# Minibinder design against acetoacetate decarboxylase from Actinomycetes

Target sequence: MSTHLIQGRKVAMPVQIRRAAVASAMFAVPAGTAQQIIDYSGLQVLRPLPGRAICSLAFVRYVDGDLGPYHEFAVAFLVRDPLGGSGPGRNVGVFIHWLPVDQGFTLEAGRSIWGFPKLMAELPLDLDGAVRRCAVRVDGQLVAAVAIRPGLPVPTRGAAPEVVAFSCLDGVTRRVPWSVRPEGVRFRPGGAVVRVGDPAGHPVADELHRLGLHRARALSSTTAAQVRMTFHDAQPLG

Starting binder: NDYEKLKKLFLKHAKEYSTNPEVREKLAKALYDFLKKHGGKFFGVPISEISFEEFKKAFDFFDFFFFFFFFFFFFER

A model of the two together, with the target as the first chain:
């Protein structure tokens, strides 16, 4: 068992998130563009069809856990896990490209422990209303605003398989095993409305425009009323 | 009807999906044939423009619940 020293506090591994809420949407995006955006990672985007990749936009309210409460927004891509096994879902992971947060402890912890590219942003979100909403501003500039309408309840049978996240910070790509135990999951086709900020106002807004995400139709949307997560130590790749 | 038969077939094999590639291919073929018969789409592309070889590769990347919810929620409207 390892510990990390973050802002003078010991953080024991694995990190536990005991209560959070999540909304997310998946989008089909041009694979070439997605690959160019994440080339710095050395990872390969998943291509379910030639020319198509998957970008996920997600926002999380963390209520109770080892990193304290905070809000988080993610721009992520589905990628092949170079260390993955055979079988469905065993060779797929989620690369975290952009991960703004609104709390300094998690910013340092995320960067130090896992290489997650956390940065401070203004992150008003609402995960209690009928429409789940998040807006992300950096230095007053809107980067993205996402609204998600929940779908129908779906069963959460058995333990979910372990999910793999990937990060790349300061030239080091890391593989991060994590487990997610959601409750109150709802799923639907579509369901997301996305507004991307001025491409001149922030590099990520430009990337989201190039991916065609401004006013894009989502493939699907998922919400979870409660989520528990366990994050293990990162594994540097190559 | 064809939809209910396909849904039953998926549920029958849910436990074997992750570990048995013959089951995955069987389910991929059944869904592919269903989409071809009914003029369906996959990732916004008409199924008539997708070969079975391209289509079945998705069954190596996505888990059972992705296909079950994506197609059975979408198709029902």
């Amino acid at each position: 068992m390892s510990t990390h020293l973050i802002q003078g506090r010991k953080v024991a591994m694995p990190v536990q998130i005991r209560r959070a809420a999540v909304a997310s949407a998946m989008f089909a995006v041009p694979a070439g563009t997605a690959q160019q955006i994440i080339d710095y990672s050395g990872l390969q985007v998943l291509r379910p069809l030639p020319g198509r990749a998957i970008c996920s936009l997600a926002f999380v309210r963390y209520v109770d856990g080892d990193l304290g409460p905070y809000h988080e927004f993610a721009v992520a891509f589905l990628v092949r896990d170079p260390l993955g096994g055979s079988g469905p879902g065993r060779n797929v992971g989620v690369f975290i490209h952009w991960l703004p947060v609104d709390q300094g402890f998690t910013l340092e912890a995320g960067r130090s422990i896992w290489g997650f590219p956390k940065l401070m942003a203004e992150l008003p979100l609402d995960l209690d209303g009928a429409v789940r909403r998040c807006a992300v501003r950096v230095d007053g500039q809107l980067v993205a605003a996402v609204a998600i309408r929940p779908g129908l309840p779906v069963p959460t049978r058995g333990a979910a398989p372990e999910v793999v996240a990937f990060s790349c910070l300061d030239g080091v790509t890391r593989r991060v095993p994590w487990s997610v135990r959601p409750e109150g999951v709802r799923f639907r086709p579509g369901g997301a409305v996305v507004r991307v900020g001025d491409p001149a106002g922030h590099p990520v807004a430009d990337e989201l425009h190039r991916l065609g995400l401004h006013r894009a139709r989502a493939l699907s949307s998922t919400t979870a009323a409660q989520v528990r997560m366990t994050f293990h130590d990162a594994q540097p790749l190559g | 009807n064809d939809y209910e038969k396909l849904k039953k077939l998926f549920l029958k094999h849910a436990k074997e999906y992750s570990t048995n590639p013959e089951v995955r291919e069987k389910l991929a073929k059944a869904l592919y044939d269903f989409l071809k018969k009914h003029g369906g789409k996959f990732f916004g592309v008409p199924i008539s423009e997708i070969s079975f070889e391209e289509f079945k590769k998705a069954f190596d990347f996505f888990d059972f619940f992705f296909f079950f919810f994506f197609f059975f929620f979408f198709f029902e409207r």

Every structure and binding outcome described here is computed, and none comes from an experiment.

## Round 1

The binder takes R24→L in helix 2 and D60→E in helix 3. The starting design has no reliable placement on the target, so neither old residue has assignable contacts. As a result of these substitutions, predicted affinity falls. The variant cannot be placed reliably either, leaving no contacts to explain the drop. The starting design remains the parent.

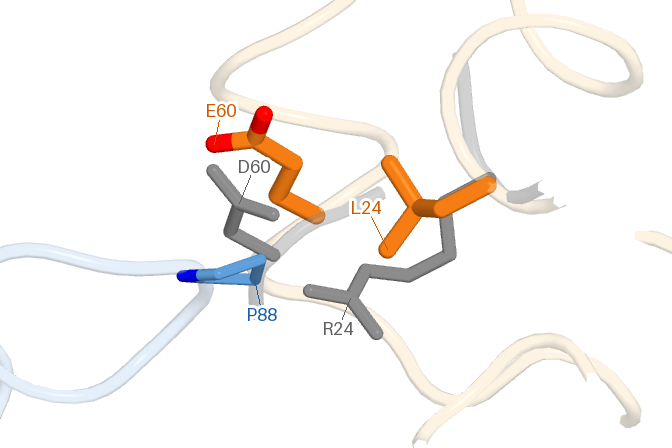
R24→L and D60→E near target P88, with the old binder overlaid on the new pose, old side chains in gray, new ones in orange and target residues in blue. Here and below, any dashes link polar atoms that lie close in one sampled model; only those that persist from model to model count as bonds in the text.

## Round 2

The same binder residues, still without defined partners, undergo R24→S and D60→R. Under this pair, predicted affinity goes down. The pose stays uncertain and offers no structural explanation, and the parent is kept.

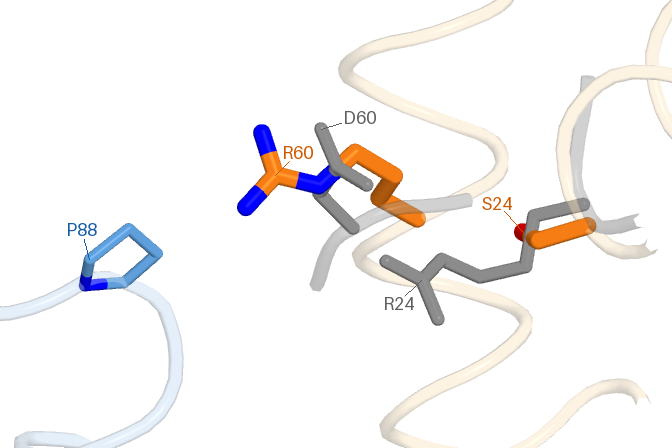
R24→S and D60→R near target P88, with the old binder overlaid on the new pose.

## Round 3

The substitutions are E54→D and F61→E in helix 3, F65→E in helix 4 and E76→I near the C-terminus, all at positions without defined contacts. Compared with the parent, they produce tighter predicted binding, and all four carry forward.

The binder now settles on the target. Its E61 rests against target L46, forms a salt bridge with R80 and makes a backbone-to-backbone hydrogen bond with G89. The other new residues find no lasting partner. Charge pairing, which phenylalanine cannot offer, plausibly anchors the pose, although F61→E is not tested alone.

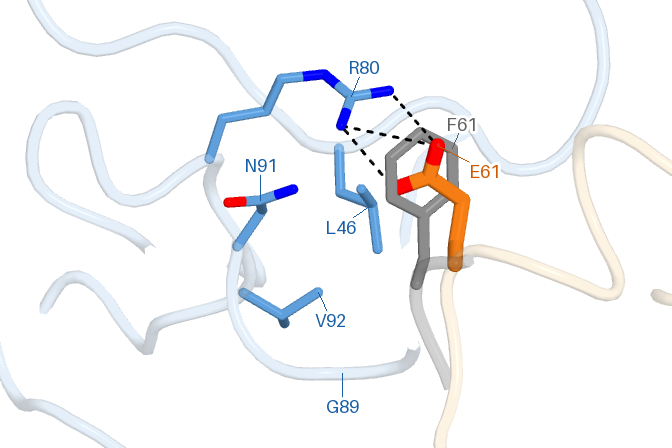
F61→E among target L46, R80, G89, N91 and V92.

## Round 4

Helix 4 takes F69→Y and F70→Q. In the parent, F69 lies against target V154 and F187, and F70 against L219 and S220. The pair greatly boosts predicted affinity, and the variant becomes the parent.

Binder Y69 keeps both hydrophobic partners, Q70 hydrogen-bonds to target S220, and binder D54 now reaches target P50. Keeping a ring on the nonpolar patch while offering an amide to the serine may improve the fit, but the two effects cannot be separated.

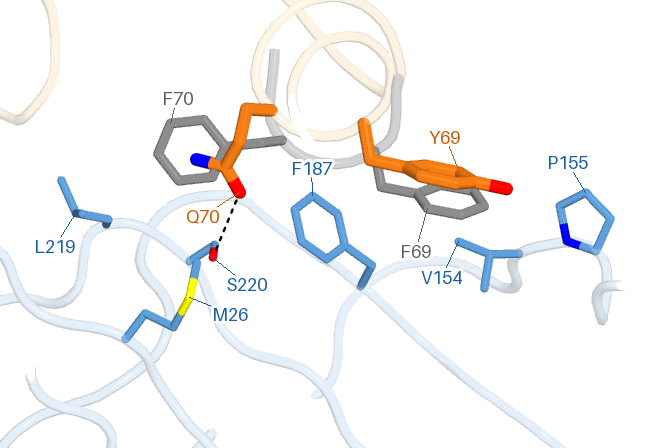
F69→Y and F70→Q with target V154, F187, L219 and S220.

## Round 5

Loop substitutions F42→H and V45→L accompany Y69→T and Q70→E. Binder F42 and V45 both touch target L49, with V45 also meeting R52. Binder Y69 covers target V154 and F187, and Q70 bonds to S220. As a result of the four changes, much predicted affinity is lost, and the parent stays.

The binder no longer has a dependable pose. Threonine may be too small to cover the nonpolar patch, and histidine may be too polar for target L49.

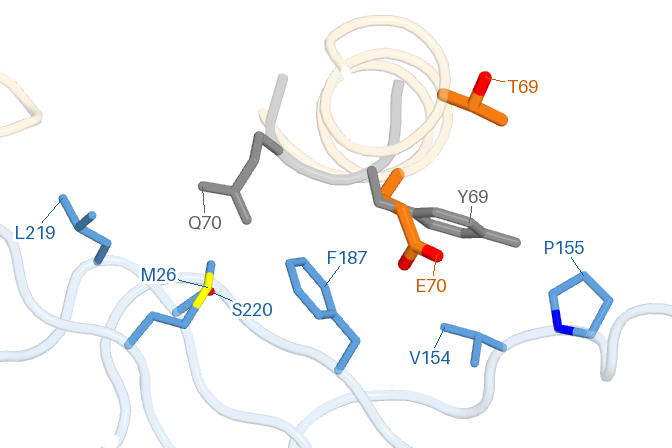
Y69→T and Q70→E, overlaid on the parent's pose, near target V154, F187, L219 and S220.

## Round 6

R24→K alters a binder residue resting on target P88, and F66→L alters a helix 4 residue resting on target M26. Under these substitutions, modelled affinity goes down sharply, and neither is kept.

The placement becomes uncertain even though charge and hydrophobic character are preserved. The flat shape of the guanidinium group, the phenyl ring or both may matter.

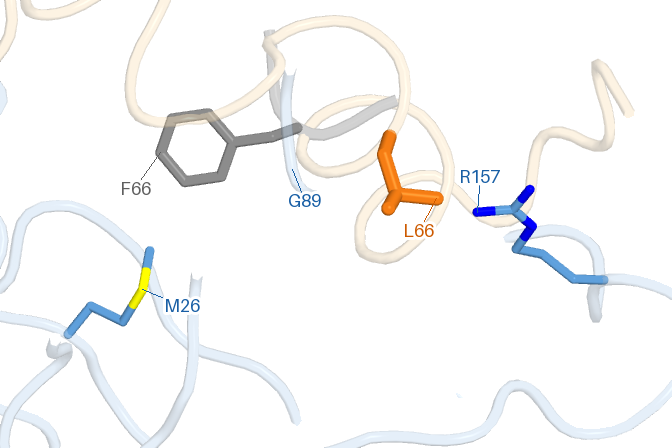
F66→L, overlaid on the parent's pose, near target M26, G89 and R157.

## Round 7

This round combines F43→R, G44→V, E61→H and F62→L. Binder F43 sits against target P48, I54 and L219, and G44 grazes L219. Binder E61 pairs with target R80, while F62 contacts L46, P48, I54 and L78. Compared with the parent, the set produces far looser predicted binding and is discarded.

No reliable pose remains. Putting a charge on a hydrophobic surface and removing the salt bridge are both plausible causes, but no single substitution can be blamed.

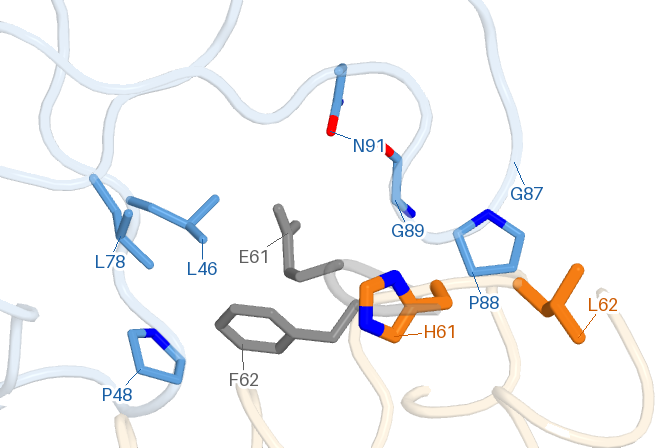
E61→H and F62→L, overlaid on the parent's pose, near target L46, P48, L78 and G89.

## Round 8

The binder takes S18→V in helix 1, along with D54→Y, D60→I and F62→Y. Its S18 and D60 skim the target loop around P88, its D54 touches target P50, and its F62 covers the patch around target P48. The combination severely compromises predicted affinity, so the parent stands.

The variant cannot be placed with confidence. A tyrosine hydroxyl may sit poorly on the nonpolar patch, though the other three changes could also contribute.

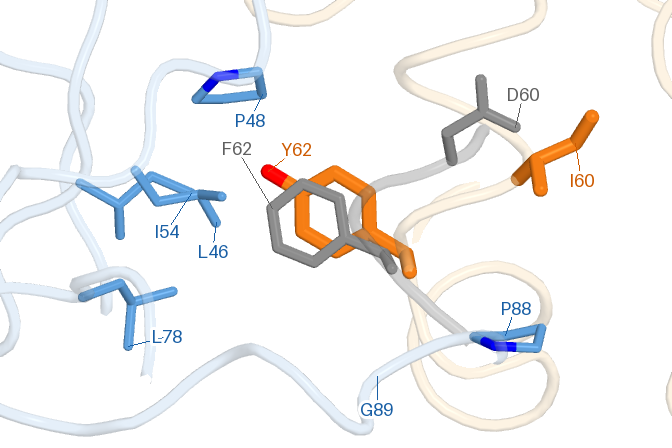
F62→Y and D60→I with target L46, P48, I54, L78, P88 and G89.

## Round 9

The substitutions are S18→A, I50→L, F66→Y and Y69→W. Binder S18 brushes target G87, P88 and R90, while binder I50 touches target L49, F66 touches M26, and Y69 touches V154 and F187. As a result of the changes, predicted affinity falls a long way, and none carries forward.

Here a pose survives. Binder A18 still grazes target P88, and L50 and Y66 keep their partners, but W69 trades target F187 for P155. Binder F74 gains target L219 and S220, while binder D54 loses target P50 and F62 loses target I54. The bulkier indole may be shifting the binder out of register.

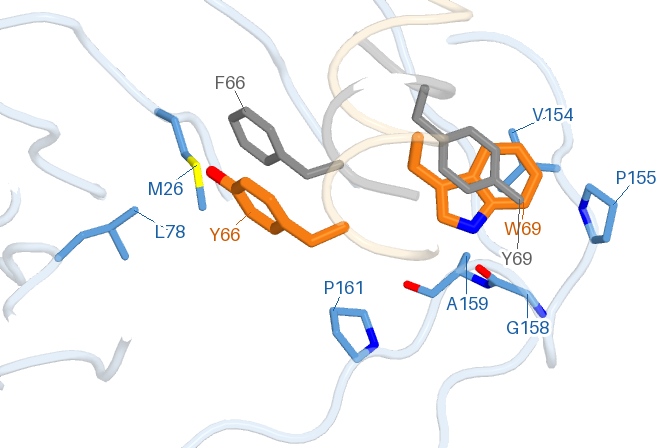
Y69→W and F66→Y with target M26, L78, V154 and P155.

## Round 10

Four binder aromatics change through F42→V, F66→W, Y69→H and F74→W. In that order, the old residues contact target L49, M26, the V154 and F187 pair, and P189. Under this set, computed affinity goes down, and the parent is retained.

Binder V42 and W66 only graze their partners, H69 keeps target F187 alone, and W74 has no stable contact. Packing thins at every site, suggesting that shape matters and that a larger ring does not ensure better coverage.

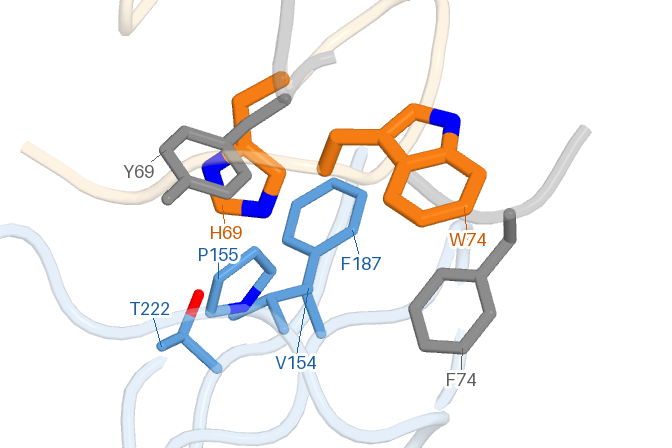
F74→W and Y69→H near target V154, P155, F187 and T222, with the old binder overlaid on the new pose.

## Round 11

S18→T is paired with F62→I. Binder S18 lightly touches the target's P88 loop, and F62 lies on target L46, P48, I54 and L78. Compared with the parent, the pair produces much looser modelled binding and is dropped.

The pose is no longer well defined. Both new residues branch at the beta carbon, which could crowd their neighbours or strain the local backbone.

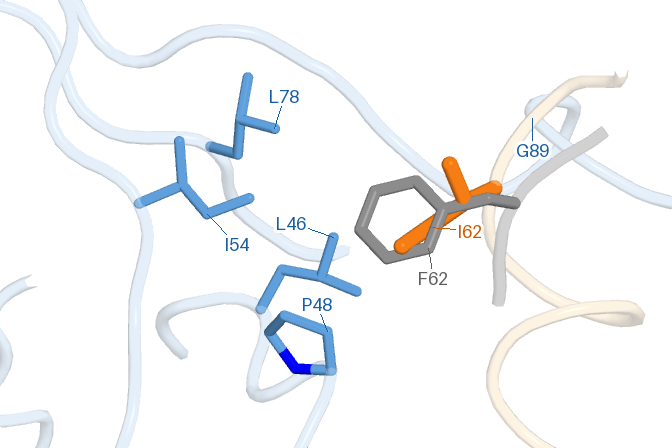
F62→I with target L46, P48, I54, L78 and G89.

## Round 12

F42→Q and F43→E replace adjacent rings in a binder loop, the first lying on target L49 and the second on P48, I54 and L219. The double substitution badly compromises predicted affinity, and the parent is unchanged.

No trustworthy placement emerges. These target side chains are all nonpolar, so they probably cannot repay the cost of stripping water from an amide or a carboxylate.

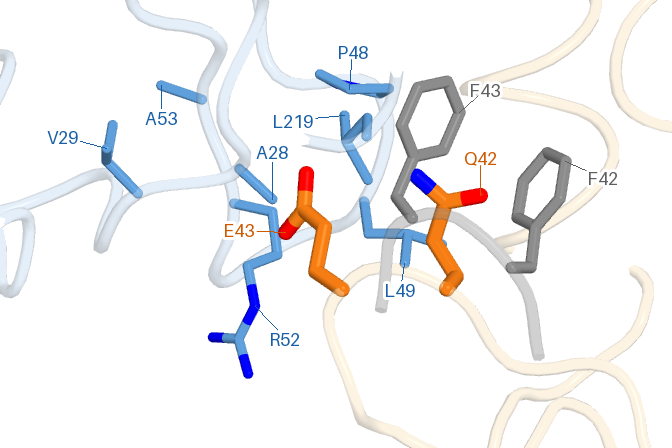
F42→Q and F43→E, overlaid on the parent's pose, near target A28, P48, L49, R52 and L219.

## Round 13

The binder takes R24→Y and F73→W. Its R24 contacts target P88, and F73, in the loop after helix 4, contacts target L152, V154 and F187. As a result of this pair, a great deal of predicted affinity is lost, and both are set aside.

The binder loses its defined pose. Tryptophan may be too large for this patch, but every variant replacing R24 so far also fares worse, so the cause is ambiguous.

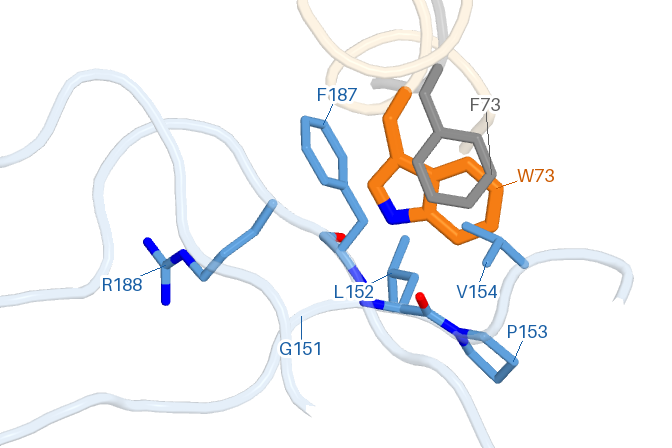
F73→W with target L152, P153, V154, F187 and R188.

## Round 14

V45→I joins D60→E, E61→R and F62→Y. Binder V45 touches target L49 and R52, D60 skims the target's P88 loop, E61 pairs with target R80, and F62 covers the patch around target P48. Under these substitutions, expected affinity goes down steeply, and the parent stays.

The complex has no dependable arrangement. Arginine at binder position 61 would face another positive charge in target R80, so repulsion is a likely contributor.

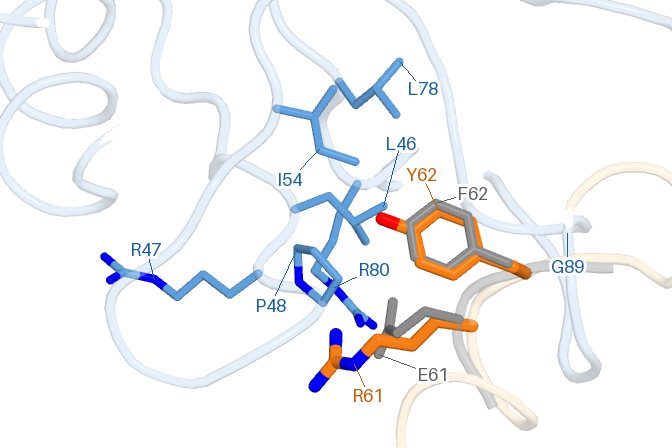
E61→R and F62→Y with target L46, P48, I54, L78 and R80.

## Round 15

F62→L and D63→S alter the loop between helices 3 and 4. Binder F62 contacts target L46, P48, I54 and L78, while D63 brushes P88 and G89. Compared with the parent, the pair produces tighter predicted binding, and both carry forward.

Binder L62 keeps only target P48, but binder F43 gains packing against target A28 and R52, plus a backbone hydrogen bond to R52. Binder A58 leaves target P48, and Q70 loses its bond to target S220. The smaller leucine, perhaps helped by serine, may let the F43 loop seat more closely. F62→L also appears in round 7, which suggests that its companions account for that loss.

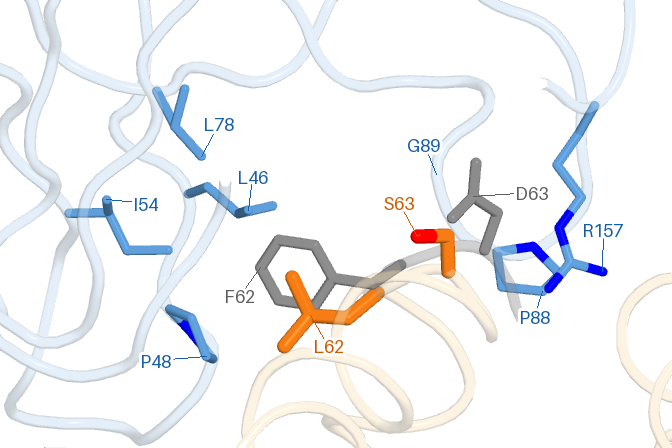
F62→L and D63→S with target L46, P48, I54, L78, P88 and G89.

## Round 16

The substitutions are N1→S, A14→E, E61→D and F75→A. Of the old binder residues, only E61 steadily engages the target, through L46, R80 and G89. The set boosts predicted affinity, and the variant becomes the parent.

Binder D61 preserves the packing, salt bridge and backbone hydrogen bond. Binder A58 returns to target P48 and Q70 settles against target L219, while F73 loses a contact with target P153. The shorter acid may draw helix 3 closer, though the three changes away from the interface could also help.

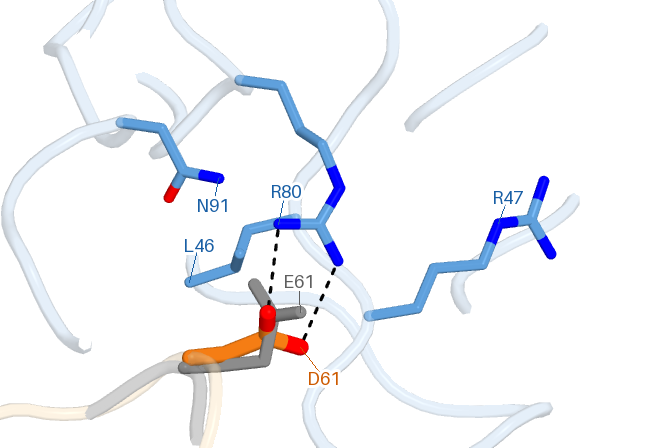
E61→D with target L46, R47, R80 and N91.

## Round 17

The binder takes F43→G, A58→G, D61→E and Y69→R. Its F43 contacts target A28, P48, R52, I54 and L219, and A58 touches P48. Binder D61 pairs with target R80, and Y69 covers V154 and F187. As a result of these changes, predicted affinity falls heavily, and the parent is kept.

Binder G43 merely grazes target L49, G58 barely reaches P48, and R69 keeps only F187. Binder V45 loses target L49 and R52, and binder I50 slides from target L49 to P50. Binder E61 retains the contacts of D61 and Q70 regains its bond to target S220, so lost hydrophobic packing is the likelier cause.

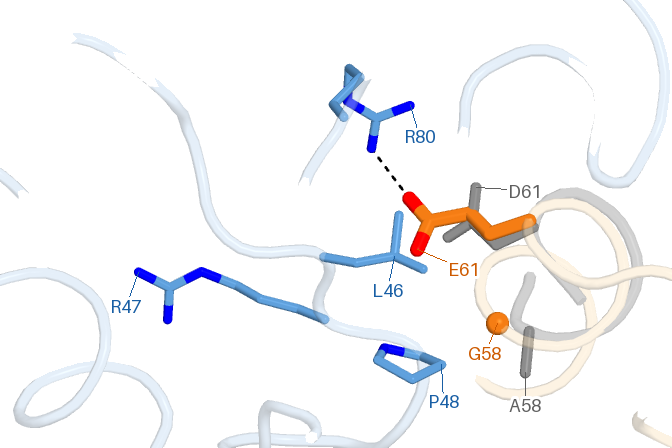
D61→E and A58→G with target L46, R47, P48 and R80.

## What the predictions favor

The best design comes from round 16 and is predicted to bind far better than the start, with a well-defined interface. It carries N1→S, A14→E, E54→D, F61→D, F62→L, D63→S, F65→E, F69→Y, F70→Q, F75→A and E76→I.

Final binder: SDYEKLKKLFLKHEKEYSTNPEVREKLAKALYDFLKKHGGKFFGVPISEISFEDFKKAFDDLSFEFFFYQFFFFAIR

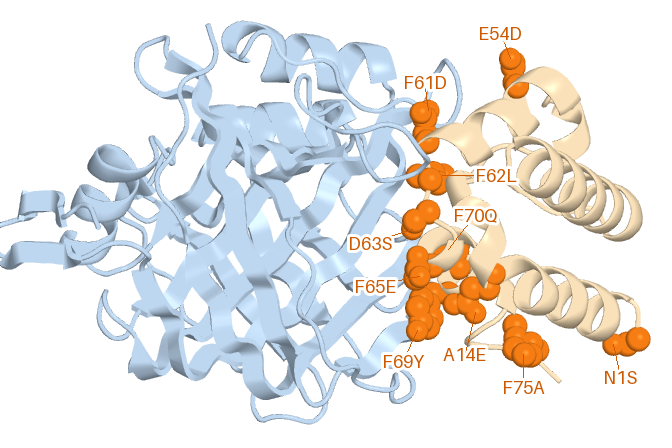
The whole final complex, with the target in pale blue, the binder in pale orange and side chains that differ from the start as orange spheres.

The predictions favor an acid at binder position 61, facing target R80, with aspartate in the best design. Nearby, they favor nonpolar side chains over target P48 and L49. Binder F43 reaches most widely, supported by F42, V45, I50, A58 and L62, with that leucine preferred in combination with S63.

A second hydrophobic patch, formed by target L152, V154, F187 and P189, suits the six-membered rings of binder Y69, F73 and F74. Beside it, glutamine at binder position 70 both rests on target L219 and hydrogen-bonds to its backbone. Binder Y17 and R24 cover target P88, and binder D54 meets target P50.

Because substitutions always come in groups, the lessons on what to avoid are tentative. The predictions disfavor variants that remove the acid at binder position 61, strip the rings from 42 or 43, put tyrosine or isoleucine at 62, or replace R24, D60, F66 or Y69. They also disfavor those with tryptophan at 66, 69, 73 or 74, suggesting that this target rewards a close fit over added bulk.